The starting design was a 90-residue minibinder set against the formylmethanofuran dehydrogenase subunit E domain-containing protein of a Thermoprotei archaeon.

Target: MLSPEEAVKFHGHAGPFLAWGYRAGRLATEKLKPNGIKEMSCVAKLPLEIPYTCIVDGVQAGSCCTLGKQNLKVEPGDEVELTFKCNGRILKVAPALDLKRLLLRHGKREAYKFVMKMSENMLFRVVEENGR

Starting binder: SAIDIMKRALRKLIRAYRRFAEEAEEEEDRELYEEVVELLKGLLRGELSEEEKAELKRKLAEAVQRLNKEQREVVADIQFIYHQGEQMLQ

Predicted structure:
Amino acid sequence: MLSPEEAVKFHGHAGPFLAWGYRAGRLATEKLKPNGIKEMSCVAKLPLEIPYTCIVDGVQAGSCCTLGKQNLKVEPGDEVELTFKCNGRILKVAPALDLKRLLLRHGKREAYKFVMKMSENMLFRVVEENGR
Amino acid sequence: SAIDIMKRALRKLIRAYRRFAEEAEEEEDRELYEEVVELLKGLLRGELSEEEKAELKRKLAEAVQRLNKEQREVVADIQFIYHQGEQMLQ
């Protein structure tokens, strides 16, 4: 996994959608605790346009899920929802507030810093589904 | 000053949760928001024990889960101001 600084360098700039994706990847990793780089997968459902697609870079930097390893897939959707799966556990993660509003009000750099500091309860709506 | 900015954010947050309490349809929500208001007032005055600060953290986390979308955006705006003040201290 990359540090936040490495994630910004990988992506090319700091923004709130990168930060949100990064923190979602960290959250999923901490909750699902994969034992190897291929044990966790993610389906990122989101609008296929900037800035929403910047979430994908965040997930790749903050977790073991990458497009190259094929344990990350991107699908079109009207709203953002990440589905992480690991060993029969399913974690669905969605924004709890309007990331685009943060971007427009505060700009990329300030919104990035804020999202990196916000509590998980303010950032995410999380639903855990246990496979039966 | 950084401290003045953070205190202004706390006063705004107190006012927001008072409104949330007045608007609450459920008694449990109203009671929770009122408790948050009292703890925030204590924090603003420097009067909270470490146990009370921990209680405030728990109650704020619970309250955020009960807020509707518009209310969450109000809280996020105020928290941004507080965050700016914190950055000035660093």

No experiment supports the structures or binding outcomes here; all were computed.

The binder lay mainly along its fourth helix. Its Arg72 hydrogen-bonded to the target's backbone, and its Glu73 and Asp77 faced target Arg101 and Arg105. Farther along, binder Gln79, Phe80 and His83 gathered around target Phe114, while Val75 and the third helix's Val64 rested against target Met122.

## Candidate 1

Think of p.Tyr17Phe/p.Leu43Met/p.Gln79Met as a predicted downgrade to binding. Binder positions 17 and 43 lay off the interface. Met79 kept target Phe114 but exchanged Met122 for Met118, and binder Val64 and Arg72 lost touch with target Asn121. No substitution could be blamed individually.

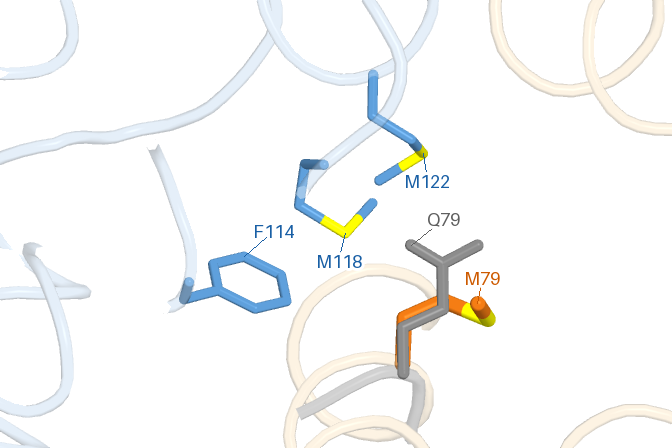
Binder p.Gln79Met beside target Phe114, Met118 and Met122, with the old side chain gray, the new one orange and target residues blue. Here and below, any dashes link polar atoms that lie close in one sampled model; the discussion ignores those that don't recur across predictions.

## Candidate 2

Bearing p.His83Phe, the binder was predicted to bind more strongly, and this became the working design. Both rings touched target Lys113, Phe114 and Lys117. The less polar phenyl ring probably better suited a surface formed by an aromatic ring and the hydrocarbon stems of lysines.

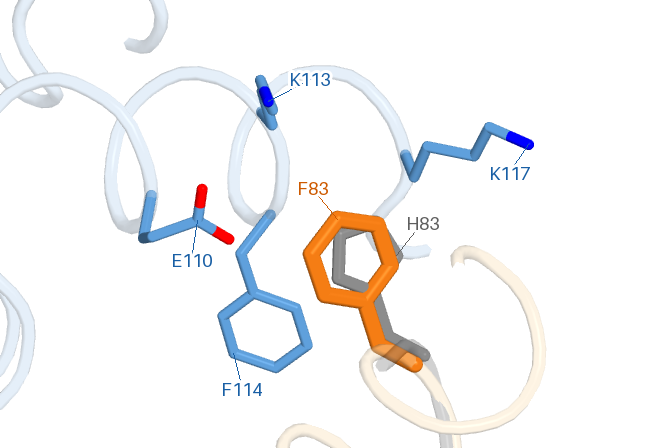
Binder p.His83Phe with target Lys113, Phe114 and Lys117.

## Candidate 3

In the prediction, p.Leu13Lys/p.Tyr33Leu/p.Ala76Val left the binder's hold about as it was, and the working design stood. Where binder Ala76 had only grazed the target, valine nestled against its Leu97 and Phe114. Binder Lys13, however, approached the similarly charged target Arg105, while position 33 stayed clear. Gains and costs may have cancelled.

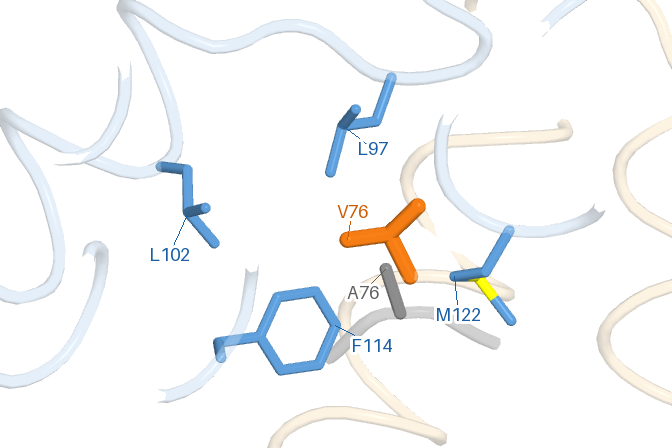
Binder p.Ala76Val with target Leu97, Leu102, Phe114 and Met122.

## Candidate 4

By the model's reckoning, p.Tyr17Phe/p.Glu73Gln/p.Gln87Val was a far weaker binder than the working design. Binder Gln73 preserved the hydrogen bond to target Asp98's backbone but, being neutral, forfeited the salt bridge to Arg101. That was a plausible cause, though not isolated. Binder position 87 lost a glancing contact with target Lys113, and position 17 remained remote.

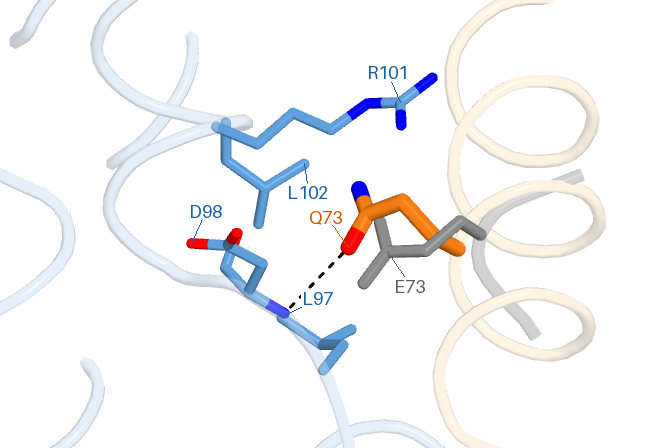
Binder p.Glu73Gln with target Asp98 and Arg101.

## Candidate 5

Relative to the working design, p.Arg72Ala/p.Glu73Asp/p.Phe80Met was expected to bind much worse. Binder Ala72 scarcely reached target Ala96, and the shorter Asp73 missed the Arg101 salt bridge while sitting near the target's acidic Asp98. Binder Met80 retained target His106, Glu110 and Phe114 as neighbours but offered no flat ring. Any of these could have contributed.

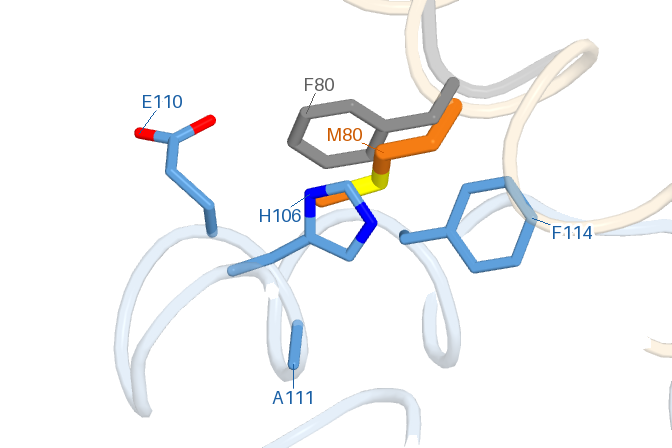
Binder p.Phe80Met with target His106, Glu110 and Phe114.

## Candidate 6

Our model estimated that p.Ala76Asp sharply diminished binding, and it could not place the binder reliably. Binder Ala76 had faced target Phe114 and Met122. A carboxylate there would presumably have shed its water without finding a compensating partner.

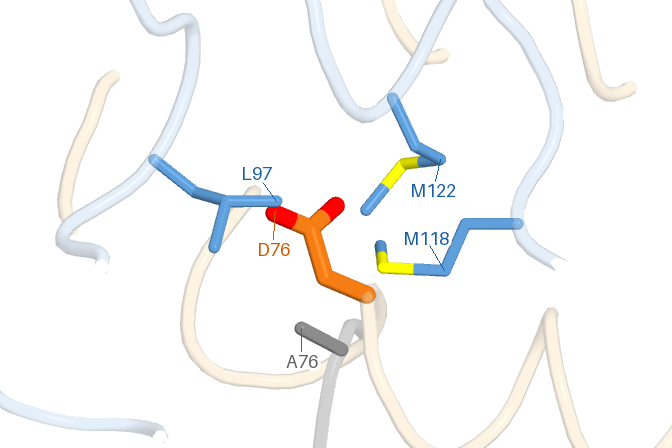
Binder p.Ala76Asp, overlaid on the earlier pose, with target Leu97, Met118 and Met122.

## Candidate 7

Think of p.Arg72Gly/p.Glu73Lys/p.Ala76Pro as a severe predicted downgrade, with no dependable binding geometry. Glycine and proline both tend to destabilize helices, and here they fell in the main binding helix. Binder Lys73 also put positive charge where glutamate had paired with target Arg101. These likely costs could not be separated.

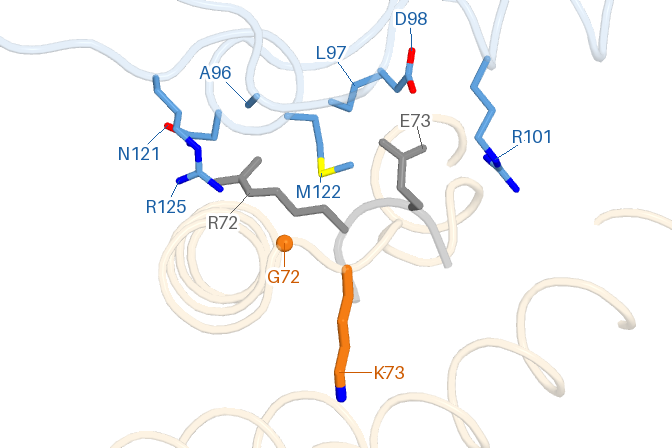
Binder p.Arg72Gly/p.Glu73Lys, overlaid on the earlier pose, with target Ala96, Asp98, Arg101 and Arg125.

## Candidate 8

Bearing p.Phe80Lys, the binder was predicted to bind far less strongly, and its placement became uncertain. Binder Phe80 had lain against target His106, Glu110 and Phe114. Although lysine might have paired with that glutamate, the site appeared to need a broad nonpolar face.

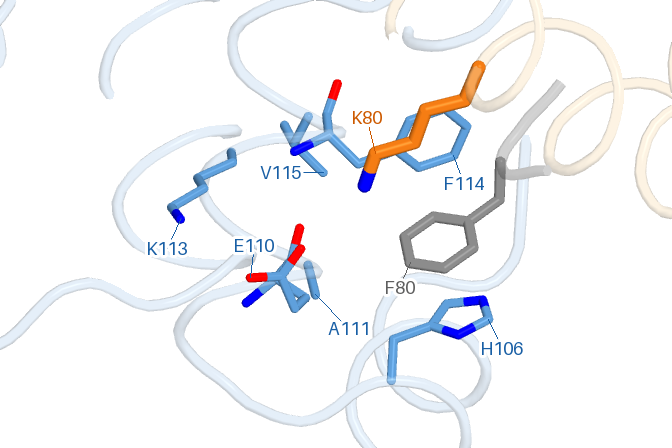
Binder p.Phe80Lys, overlaid on the earlier pose, with target His106, Glu110 and Phe114.

## Candidate 9

The p.Arg72Glu/p.Ala76Gln/p.Asp77Trp substitutions left the predicted hold much looser, without a trustworthy pose. Binder Glu72 might have complemented target Arg125, but Gln76 brought a larger, polar group to a nonpolar spot. Tryptophan also displaced the acid that had bridged target Arg101 and Arg105. Individual effects remained unresolved.

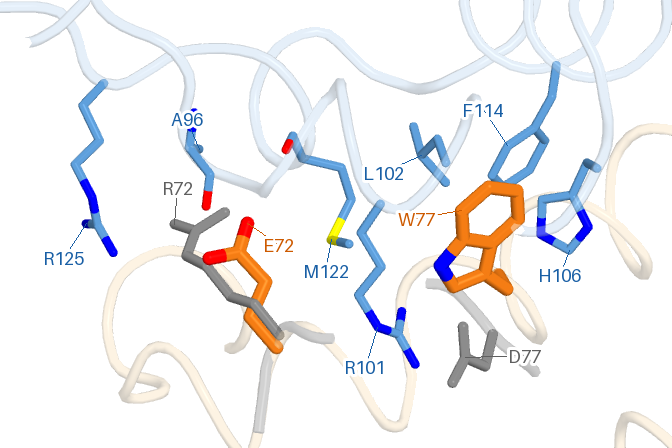
Binder p.Arg72Glu/p.Asp77Trp, overlaid on the earlier pose, with target Ala96, Arg101, His106 and Arg125.

## Candidate 10

By the model's reckoning, p.Asp77Glu was a weaker binder than the working design. Glutamate kept the salt bridge to target Arg105 and gained a hydrogen bond to His106, but abandoned Arg101. With charge unchanged, the extra methylene probably carried the carboxylate beyond the spot where it could engage both arginines.

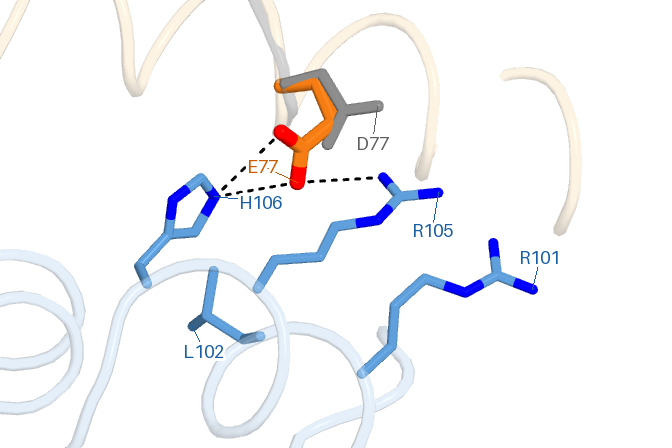
Binder p.Asp77Glu with target Arg101, Arg105 and His106.

## Candidate 11

Relative to the working design, p.Glu73Leu/p.Asp77Asn/p.Phe80Leu was expected to bind far worse, and no convincing complex emerged. The binder lost the acids facing target Arg101 and Arg105 together with the ring beside Phe114, so either loss, or both, might have been responsible.

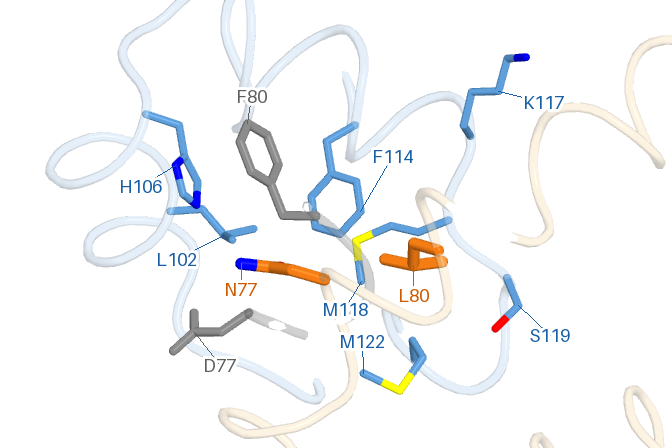
Binder p.Asp77Asn/p.Phe80Leu, overlaid on the earlier pose, with target Leu102, His106 and Phe114.

## Candidate 12

Our model estimated that p.Gln79Ser left binding essentially unchanged, and it was not carried forward. Serine still touched target Phe114, suggesting that glutamine's length and amide had added little.

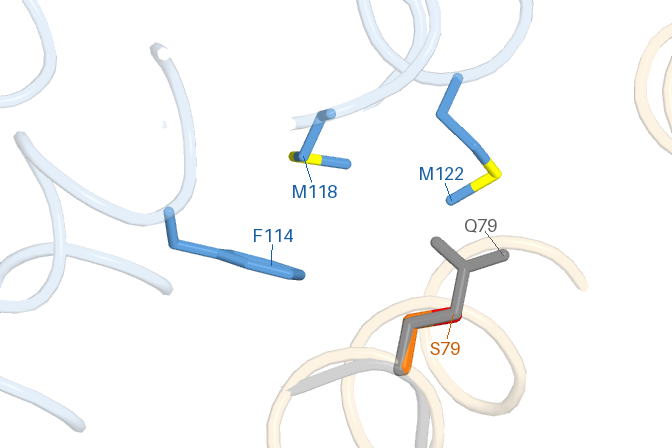
Binder p.Gln79Ser with target Phe114, Met118 and Met122.

## Candidate 13

Think of p.Glu73Asp/p.Ala76Val/p.Gln79Met as a predicted upgrade to binding; it became the working design. Binder Val76 reached target Leu97 and Phe114, and Met79 added Met122 to its Phe114 contact. Binder Asp73 lost the backbone hydrogen bond to target Asp98 but this time held the Arg101 salt bridge, while binder Lys69 paired with Asp98.

Fuller nonpolar packing offered a reasonable explanation. Yet each substitution had already appeared in a candidate that brought no gain, so the credit belonged to the combination.

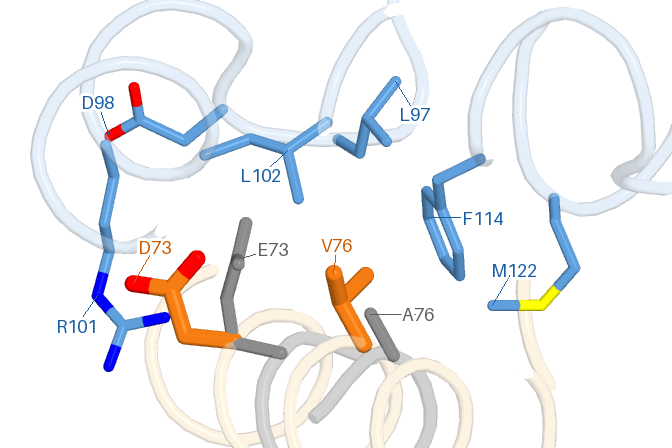
Binder p.Glu73Asp/p.Ala76Val with target Leu97, Asp98, Arg101 and Phe114.

## Candidate 14

Bearing p.Leu13Lys/p.Ala16Glu/p.Leu43Phe, the binder was predicted to bind more strongly, and all were carried forward. Their own contacts did not explain this: binder Glu16 and Phe43 lay off the interface, and Lys13 neared the positive target Arg101 and Arg105.

The effect may have been indirect. In the third helix, binder Ala61, Val64 and Gln65 gained contact with target Met122, Ala96 and Asn121, respectively, although binder Lys69 lost its salt bridge and Val75 left Met122.

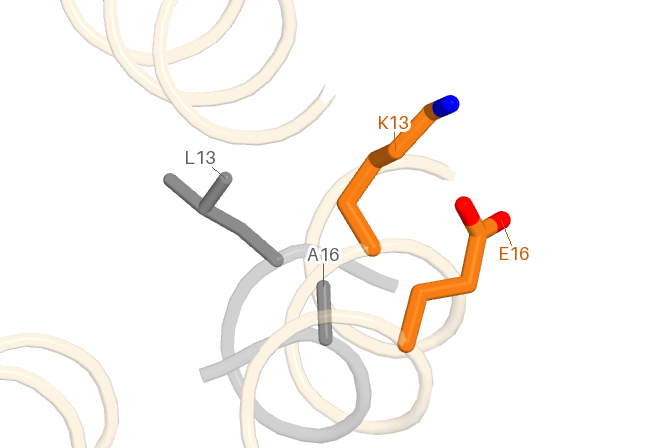
Binder p.Leu13Lys/p.Ala16Glu, with the old binder overlaid on the new pose and no target residue near enough to draw.

## Candidate 15

In the prediction, p.Arg18Glu/p.Glu26Asp/p.Lys41Glu left the hold about as it was, and the working design was retained. None of these binder positions engaged the target before or after, and the added negative charge apparently mattered little there.

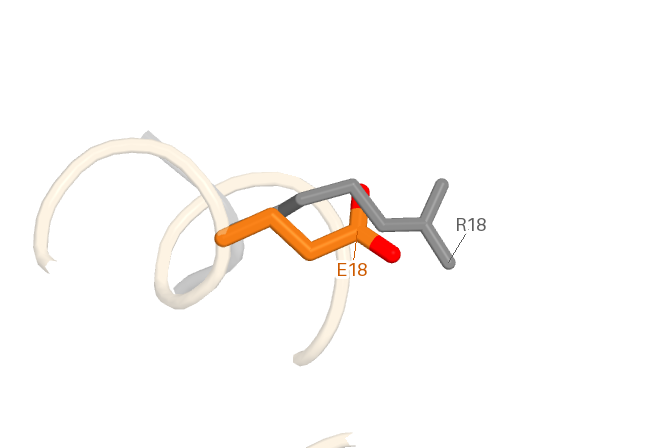
Binder p.Arg18Glu, with no target residue near enough to draw.

## Candidate 16

By the model's reckoning, p.Ala61Phe was a much weaker binder than the working design. Alanine had fitted against target Asn121 and Met122; the ring met Ser119 and Met122 instead. Binder Val64 lost target Ala96, and Gln65 lost hydrogen bonds to the Phe124–Arg125 strand. The added bulk probably levered the third helix away.

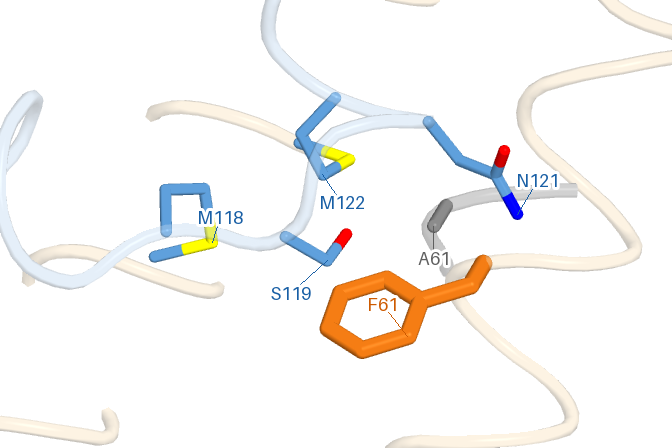
Binder p.Ala61Phe with target Ser119, Asn121 and Met122.

## Candidate 17

Relative to the working design, p.Val76Ala/p.Asp77Glu/p.Phe83Gly was expected to bind far worse, and the pose shifted. Binder Ala76 kept target Leu97 but lost Phe114, Glu77 again missed Arg101, and Gly83 gave up all of the ring's contacts. Glu77 had already been unfavourable alone, and the thinner packing likely compounded its cost.

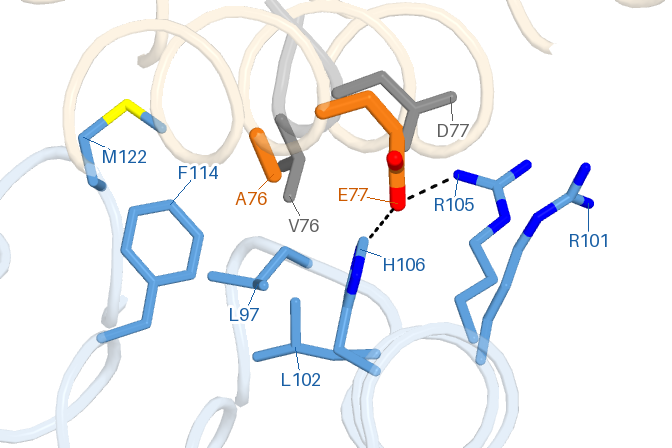
Binder p.Val76Ala/p.Asp77Glu with target Leu97, Arg101, Arg105 and Phe114.

## Candidate 18

Our model estimated that p.Phe80Gln greatly diminished binding, leaving the binder's position in doubt. The ring had by then spanned target Leu102, His106, Glu110 and Phe114. As with lysine, a flexible chain with a polar tip seemed unable to replace it.

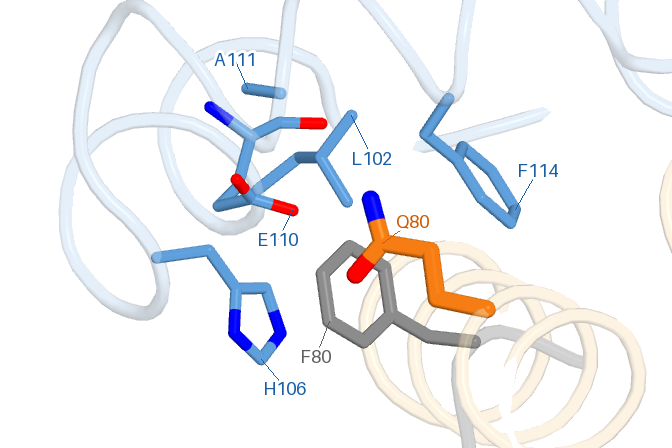
Binder p.Phe80Gln, overlaid on the earlier pose, with target Leu102, His106, Glu110 and Phe114.

## The resulting design

Candidate 14 was the best overall, with a confidently modelled interface and far better predicted binding than the start. It carried p.Leu13Lys/p.Ala16Glu/p.Leu43Phe/p.Glu73Asp/p.Ala76Val/p.Gln79Met/p.His83Phe.

Final binder: SAIDIMKRALRKKIREYRRFAEEAEEEEDRELYEEVVELLKGFLRGELSEEEKAELKRKLAEAVQRLNKEQRDVVVDIMFIYFQGEQMLQ

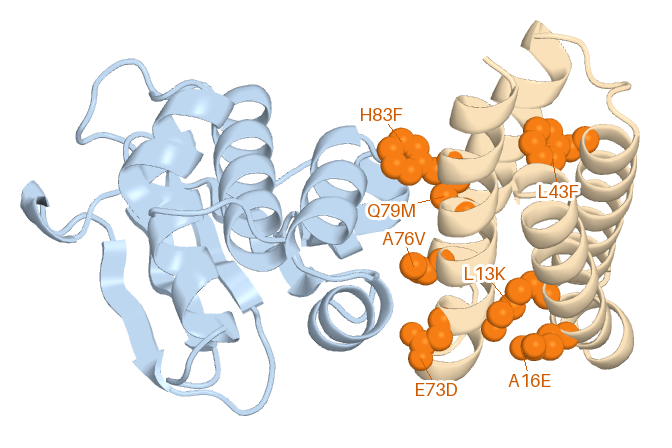
The final complex, with the target pale blue, the binder pale orange and side chains differing from the start as orange spheres.

The predictions favoured a nonpolar helix face around target Phe114, supplied by phenylalanines at binder positions 80 and 83. Val76 and Met79 completed it in the best design, although position 79 had also tolerated serine. Beside this patch, they favoured acids facing target Arg101 and Arg105: aspartate specifically at binder position 77, and aspartate or glutamate at 73. A small residue at binder position 61 appeared to let Gln65 reach the target's strand. Binder Arg72, which bonded to target Ala96's backbone, was never tested alone.

The predictions argued against charged or polar replacements for binder Phe80, an acid at 76, a longer acid at 77 and a bulky ring at 61. Combinations that removed the acids or put glycine or proline into the binding helix were also best avoided.